The target is NAD kinase 2 from Listeria innocua serovar 6a.

Target sequence: MAKTIFYFSYRKTEELHAKAKELKKITTDYGYELTDDYQKANVIISIGGDGAFLKSVRETGFRQDCLYAGIALTEQLGQYCDFHINQLDEIIKAAIEDRWLVRRYPTIYGTVNNTKAFYVLNEFNIRSSIIRTLTMDLYINDSHFETFRGDGMVISTPTGSTAYNKSVNGSIVDPLLPSMQVSELASINNNKFRTLGSSFILSPKRKLRIEIASEEGNNEFPMIGMDSEALSIQHVHEVNLEVGDRFINIIKLPKNSFWDKVKRNFL

Starting minibinder: MIKVTPDMSFLDVLLLYVNSRETTGGELEFTRLLPSEVPPDVEYLNEADPDADDAYVLHVRVDNGDTVTDGYYILRRRR

Backbone model:
Amino acid sequence: MAKTIFYFSYRKTEELHAKAKELKKITTDYGYELTDDYQKANVIISIGGDGAFLKSVRETGFRQDCLYAGIALTEQLGQYCDFHINQLDEIIKAAIEDRWLVRRYPTIYGTVNNTKAFYVLNEFNIRSSIIRTLTMDLYINDSHFETFRGDGMVISTPTGSTAYNKSVNGSIVDPLLPSMQVSELASINNNKFRTLGSSFILSPKRKLRIEIASEEGNNEFPMIGMDSEALSIQHVHEVNLEVGDRFINIIKLPKNSFWDKVKRNFL
Amino acid sequence: MIKVTPDMSFLDVLLLYVNSRETTGGELEFTRLLPSEVPPDVEYLNEADPDADDAYVLHVRVDNGDTVTDGYYILRRRR
Repeated sequence: MAKTIFYFSYRKTEELHAKAKELKKITTDYGYELTDDYQKANVIISIGGDGAFLKSVRETGFRQDCLYAGIALTEQLGQYCDFHINQLDEIIKAAIEDRWLVRRYPTIYGTVNNTKAFYVLNEFNIRSSIIRTLTMDLYINDSHFETFRGDGMVISTPTGSTAYNKSVNGSIVDPLLPSMQVSELASINNNKFRTLGSSFILSPKRKLRIEIASEEGNNEFPMIGMDSEALSIQHVHEVNLEVGDRFINIIKLPKNSFWDKVKRNFL
Repeated sequence: MIKVTPDMSFLDVLLLYVNSRETTGGELEFTRLLPSEVPPDVEYLNEADPDADDAYVLHVRVDNGDTVTDGYYILRRRR
């Protein structure tokens, strides 16, 4: 019988530490083990809402061999958290022992300049860092698709379709459809630059390559962002993206389906 | 091959499924069934006594978008 070992991920404030201590006691009272080494855990609990959840998945390495769950601090639970910090013992026990859903959420996998690989659970974005526009050539499975000029692009997972993607008029996509959605940010369409002018969705069998030419005064130092974080301004000549080969196992309560969350958060 | 014993917890079975090569994408639903919810003539996937005082039925549904499969197991409650 495999041991079930919990890791709690949270910002180390005195308030959250006290809350985490209460949750840890509940966990051990049910006969489960704790660890401070996330590599040994098979259940990873974030405390702090969607931002903390996304950070926990990234910092623990986008693991497929464990379960993730989010605990929110506010009444707005967001997309990834089905539990509220003030609804402790009975809700967690009921969810763990009576009925719960494990949804396997798709990711996007990519590289910048053919260097270290990354995954995103919400989105990858590439944007002009200041007042200059960005000119990018897009290739789908190595076939040139369009030359984009504008402020940037958002490449979103289905789950992330409700985040930045929504703000740039992308479509909401059901997480049961492993895909990535490409959405334009303030595109320019004229005699020199033709874009689709709308978002489009790629299946797992399609690979997207974004190339930034090193000449003609193009902005080669765009801002790169992943999962709600602006990560860096860096030299970029090539980005490769595809639907990731990893799925993240997220604990959900049946009453908090993706579409229940969309309704609650936006309608 | 997923092997479930009656002394495993609900979460133990969850972890076996998410680590199995037999589940890819989609949704996994794990439900402790009330006695009235158990289908008649169900075939349990593990060997255990369904009539034990501390027994309960765990229903596992795997929905990968193309197919839906259901598995039923006998587990024991923890005190």

All structures and binding outcomes here are computed predictions, with no measurements behind them.

## Candidate 1: S9T+T23F

Problem: In the binder's loops, S9 grazes target Y32, and T23 hydrogen-bonds to target R104 through both backbone and side chain. Where does S9T+T23F stand relative to the starting design?

Solution: Ahead in predicted binding, so it becomes the running best. F23 keeps the backbone bond and lies against target R104, which also gains a bond from the backbone of binder V18. T9 makes no lasting contact. An aromatic ring resting on arginine may explain the gain, though neither change is tested alone.

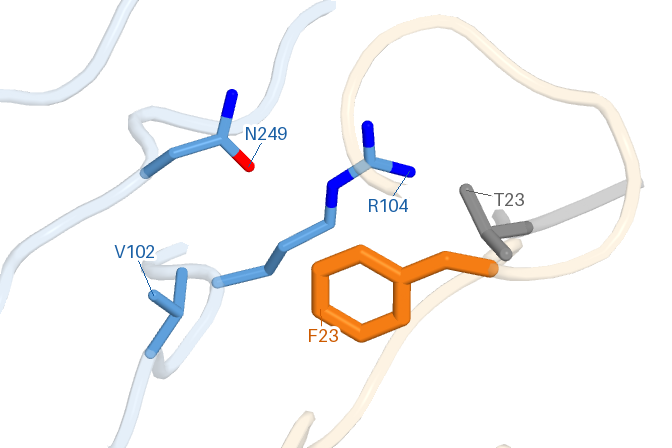
T23F near target V102, R104 and N249, with the old side chain gray, the new one orange and target residues blue. Dashes in these pictures mark polar contacts in a single prediction; the discussion ignores those that don't recur across predictions.

## Candidate 2: V18Q

Problem: On the binder's helix, V18 rests against target L67 and N249. Does V18Q tend to improve or spoil binding?

Solution: It is predicted to spoil it badly and is dropped. Q18 only brushes target Q64, R104 and N249, and binder positions 18 and 23 lose their backbone bonds to target R104. Glutamine is probably too long and polar for this spot.

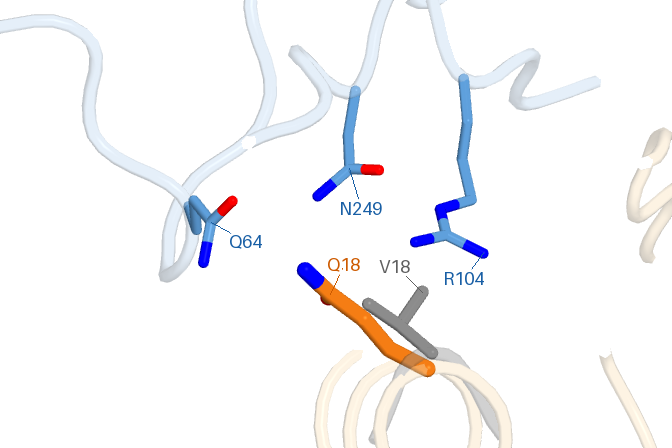
V18Q near target Q64, R104 and N249, with the old binder overlaid on the new pose.

## Candidate 3: F23E+T31Y

Problem: Binder F23 leans on target R104, while T31, on the binder's strand, skims target D98 and R99. After F23E+T31Y, how well does the binder bind?

Solution: Less well than before, by prediction, so neither change stays. Y31 settles against target R99, but E23 retains only the backbone bond to target R104, forming no salt bridge despite its opposite charge. Losing the ring may outweigh anything tyrosine adds.

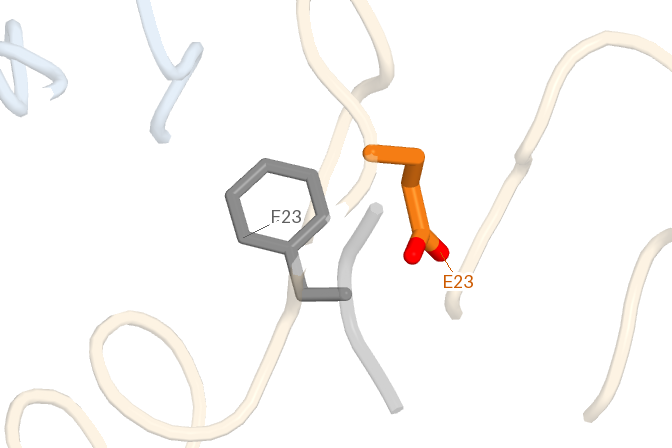
F23E, with the old binder overlaid on the new pose and no target residue near enough to draw.

## Candidate 4: L28F+F30R

Problem: Binder strand residues L28 and F30 pair backbone to backbone with target V102 and W100, respectively. Where does L28F+F30R stand against the running best?

Solution: Far behind in predicted binding, and it is set aside. F28 stays paired and touches target V102. R30 forms a salt bridge with target D98, but binder positions 30 and 32 lose their backbone bonds to the target strand. This fraying likely costs more than the bridge repays, though the blame cannot be divided between the changes.

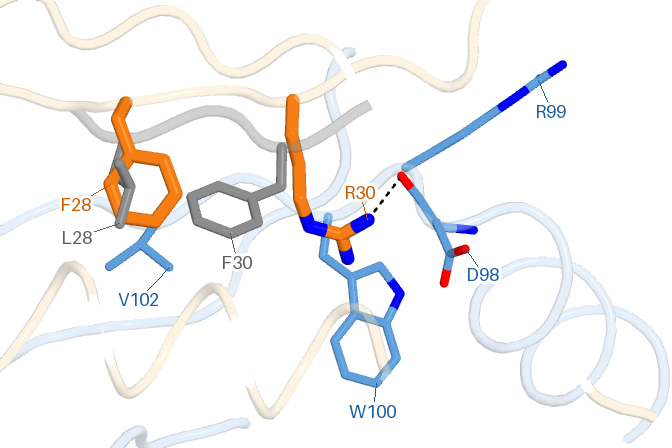
L28F+F30R beside target D98, R99, W100 and V102.

## Candidate 5: L15A+F23M

Problem: Binder helix residue L15 contacts target N42 and L67, and loop residue F23 meets target R104. Does L15A+F23M tend to help or harm binding?

Solution: It is expected to harm it, so the running best stands. M23 preserves both kinds of contact with target R104, whereas A15 has no stable partner. Alanine's short reach is the likelier cause, although methionine may contribute.

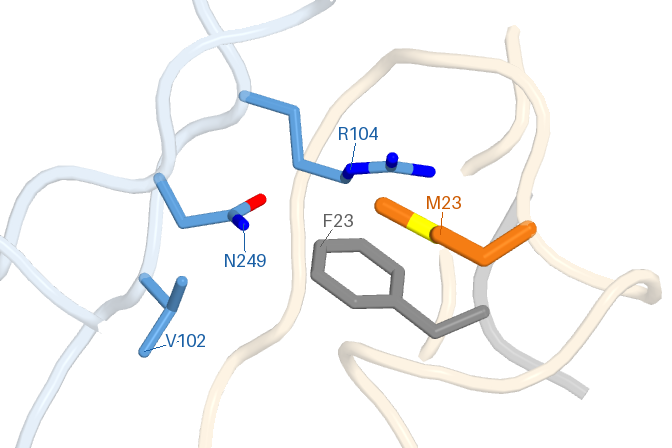
F23M beside target V102, R104 and N249.

## Candidate 6: D12I

Problem: D12, on the binder's helix, touches target M1. How well does the binder bind after D12I?

Solution: Much less well, the prediction says, and D12 stays. The variant cannot be placed reliably on the target, so contacts offer no explanation. In the starting design D12 hydrogen-bonds to target T4, suggesting a polar role that isoleucine cannot fill.

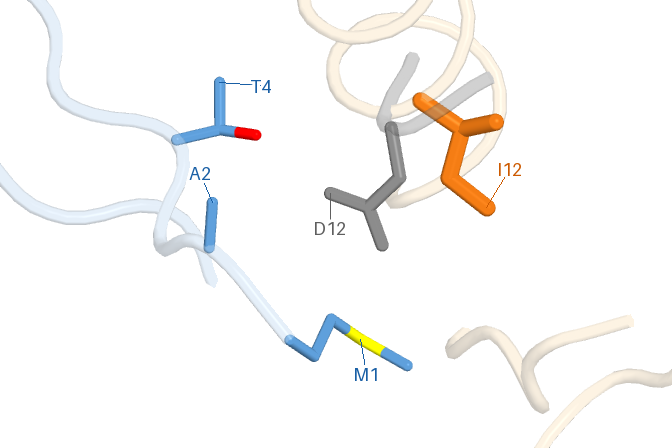
D12I near target M1, A2 and T4, with the variant overlaid on the earlier design's pose.

## Candidate 7: L14A

Problem: Binder helix residue L14 presses against target L67, W100 and V102. Where does L14A place relative to the running best?

Solution: Far ahead in predicted binding, making it the new running best. A14 touches only target W100, but other contacts form: binder T9 hydrogen-bonds to target Y32, binder N19 bonds to the backbone of target D65, and binder L15 reaches target T4. Binder R32 loses its hold on target D98. Leucine may have been propping the helix away from the surface, with alanine letting it settle.

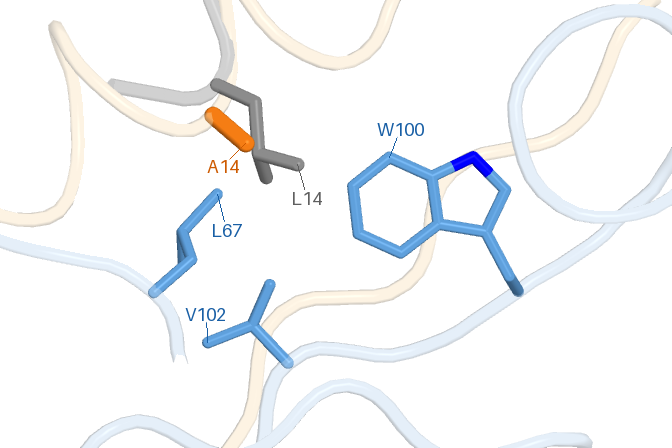
L14A facing target L67, W100 and V102.

## Candidate 8: V18Q

Problem: With A14 in place, binder V18 still contacts target L67 and N249, and its backbone bonds to target R104. Does V18Q improve or spoil binding in this setting?

Solution: It again spoils predicted binding severely and is dropped. Q18 hydrogen-bonds to the backbones of target Q64 and C66, but gives up target L67 and R104. Binder T9 and N19 lose their hydrogen bonds too. The new polar contacts apparently cannot replace valine's compact fit.

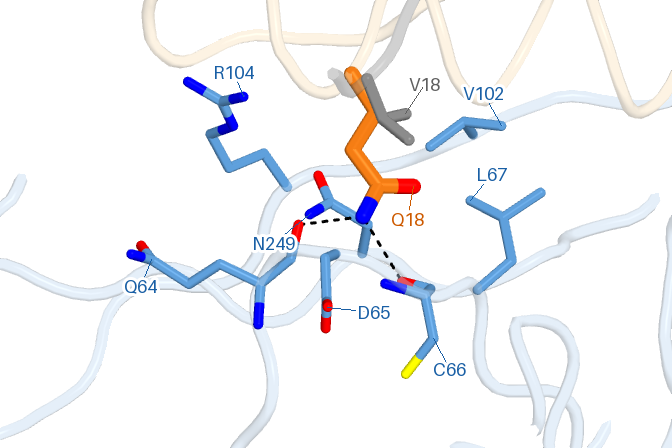
V18Q among target Q64, C66, L67, R104 and N249.

## Candidate 9: L11I

Problem: Binder helix residue L11 nestles against target F6, Y32 and L67. After L11I, how well does the binder bind?

Solution: About as well as before, by prediction, and L11 is retained. I11 keeps only target Y32, while binder L15 picks up target C66. The lost contacts carry no evident cost, perhaps because isoleucine supplies similar nonpolar bulk.

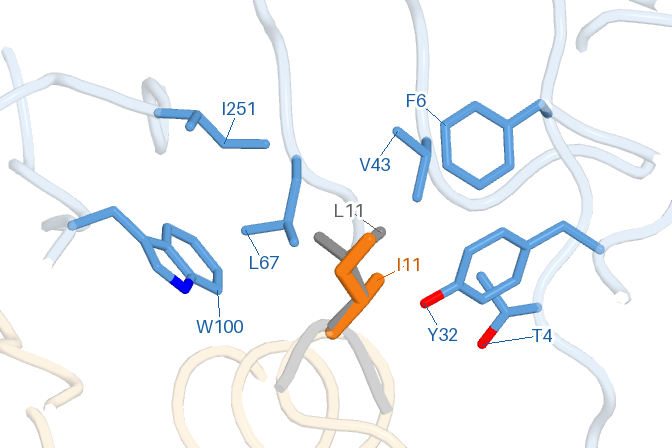
L11I among target F6, Y32, V43, L67 and W100.

## Candidate 10: L11E+E29K

Problem: Binder L11 faces target F6, Y32 and L67, while E29 on the binder's strand touches target L101 and forms a salt bridge with target R99. Where does L11E+E29K stand against the running best?

Solution: Far behind in modelled binding, so both changes are discarded. E11 hydrogen-bonds to target Y32 but loses leucine's packing. K29 still touches target L101, yet puts a positive charge beside target R99. Burying a carboxylate and pairing like charges could each hurt, and this candidate does not separate them.

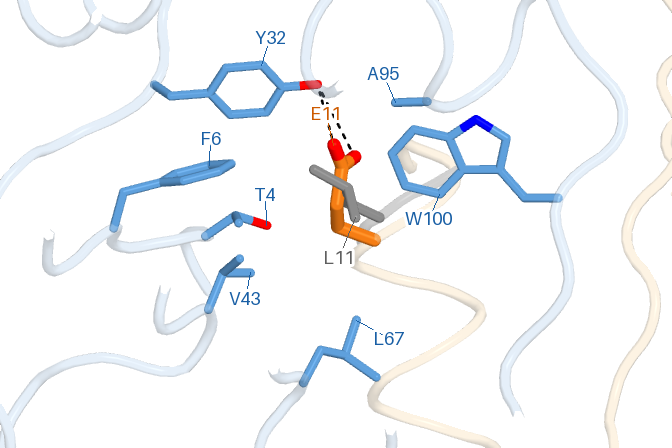
L11E among target F6, Y32, V43, L67 and W100.

## Candidate 11: V18L+R78W

Problem: Binder V18 sits on target L67 and N249, and binder loop residue R78 hydrogen-bonds to the backbone of target Y30. Does V18L+R78W tend to improve or spoil binding?

Solution: It is predicted to spoil it and is not kept. W78 trades the hydrogen bond for packing against target Y30 and I96. L18 adds target C66 but loses the backbone bond to target R104, and binder N19 parts from target D65. Even nonpolar bulk may crowd position 18, though R78W could share the blame.

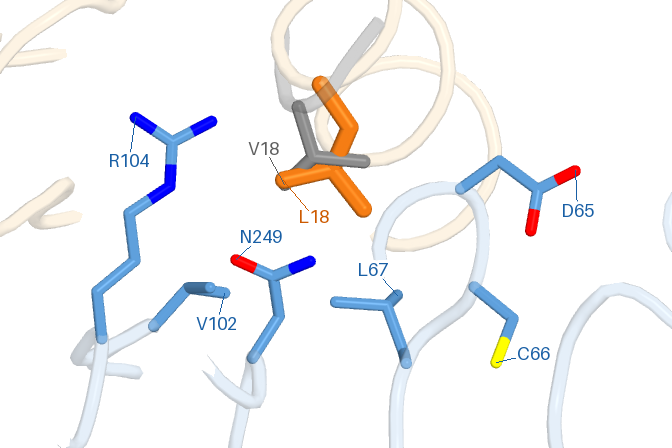
V18L near target D65, C66, L67, R104 and N249.

## Candidate 12: F10P+N19Q

Problem: At the start of the binder's helix, F10 touches target W100; farther along, N19 bonds to the backbone of target D65. How well does the binder bind after F10P+N19Q?

Solution: Better than before, by prediction, and this becomes the running best. P10 contacts target I96 and W100, binder T9 also reaches target I96, and Q19 preserves asparagine's contacts. Proline often suits a helix's first turn and may allow a closer fit here, but the gain belongs to the pair.

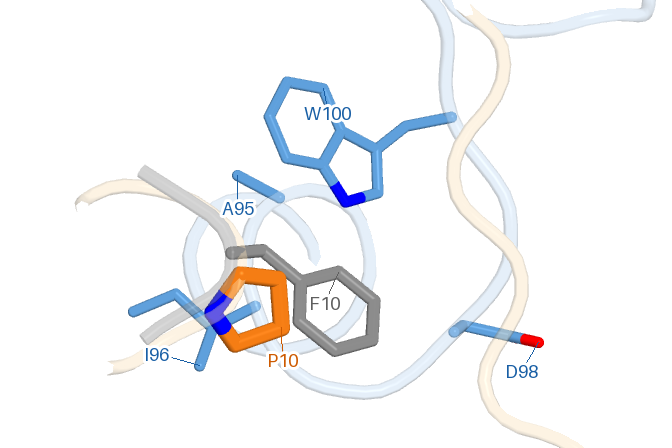
F10P beside target A95, I96, D98 and W100.

## Candidate 13: V18E

Problem: Binder V18 remains against target L67 and N249. Where does V18E stand relative to the running best?

Solution: Far behind in predicted binding, so valine stays. E18 hydrogen-bonds to target N249 but leaves target L67, and binder Q19 loses target D65. As with glutamine, a longer polar side chain seems to unsettle this end of the helix.

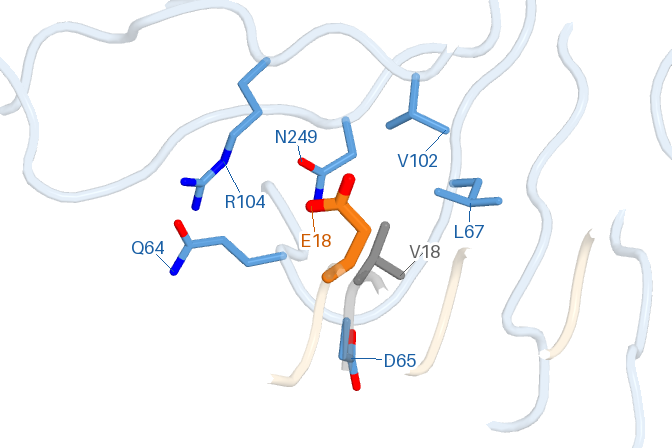
V18E near target Q64, D65, L67 and N249.

## Candidate 14: M8Y+F30Y

Problem: Binder loop residue M8 touches target M1, while binder F30 rests on target W100 and pairs with its backbone. Does M8Y+F30Y tend to help or harm binding?

Solution: It is predicted to harm it greatly, and both changes are dropped. No trustworthy bound arrangement emerges, so contacts cannot tell us which tyrosine is responsible, or why.

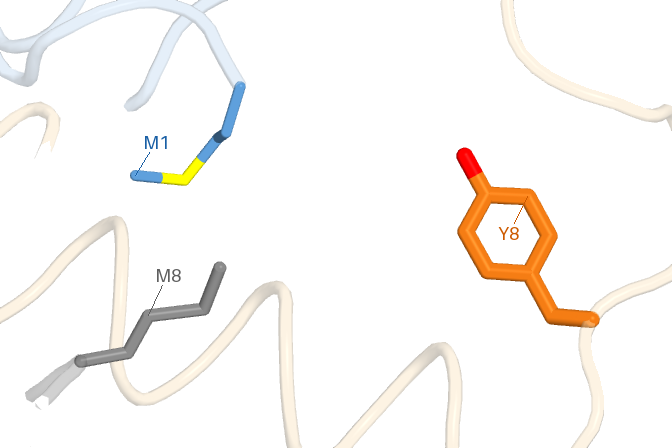
M8Y near target M1, with the variant overlaid on the earlier design's pose.

## Candidate 15: L15E+R32H

Problem: Binder L15 now contacts target T4, N42, V43 and L67, and binder strand residue R32 touches target E97. After L15E+R32H, how well does the binder bind?

Solution: Less well, according to the prediction, leaving the running best unchanged. H32 still meets target E97, but E15 keeps only target N42 and L67. A charge probably suits this partly nonpolar patch less than leucine does, although histidine's effect is not isolated.

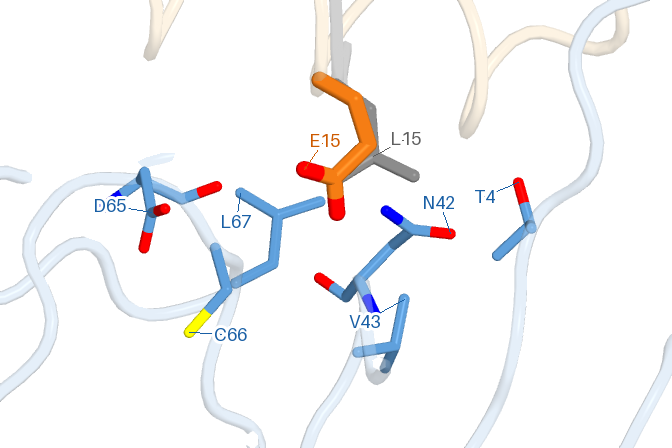
L15E among target T4, N42, V43 and L67.

## What this target wants from a binder

The overall best is candidate 12, carrying S9T+F10P+L14A+N19Q+T23F. It is predicted to bind far better than the start, with a confidently modelled interface.

Final sequence: MIKVTPDMTPLDVALLYVQSREFTGGELEFTRLLPSEVPPDVEYLNEADPDADDAYVLHVRVDNGDTVTDGYYILRRRR

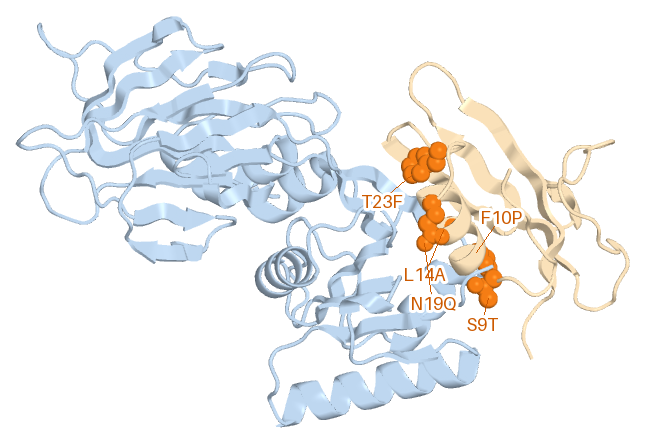
The final complex, with the target pale blue, the binder pale orange and side chains that differ from the start as orange spheres.

The predictions favor a binder helix with nonpolar side chains sized to the surface around target Y32, L67 and W100. That means leucine or isoleucine at binder position 11, small alanine at 14, leucine at 15 and compact valine at 18. Binder D12 and Q19 add hydrogen bonds to target T4 and D65. Binder T9 and P10 near target I96, and an aromatic F23 against target R104, also appear favorable, though each is tested only alongside another change.

They also favor a binder strand whose G26, L28 and F30 pair backbone to backbone with target R104, V102 and W100, while its acidic E27 and E29 meet target R103 and R99.

The predictions argue most directly against leucine's bulk at binder position 14, long polar side chains at 18 and isoleucine at 12. Paired changes further suggest avoiding negative charge at 11 or 15, positive charge at 29, and anything that breaks the strand pairing at 30.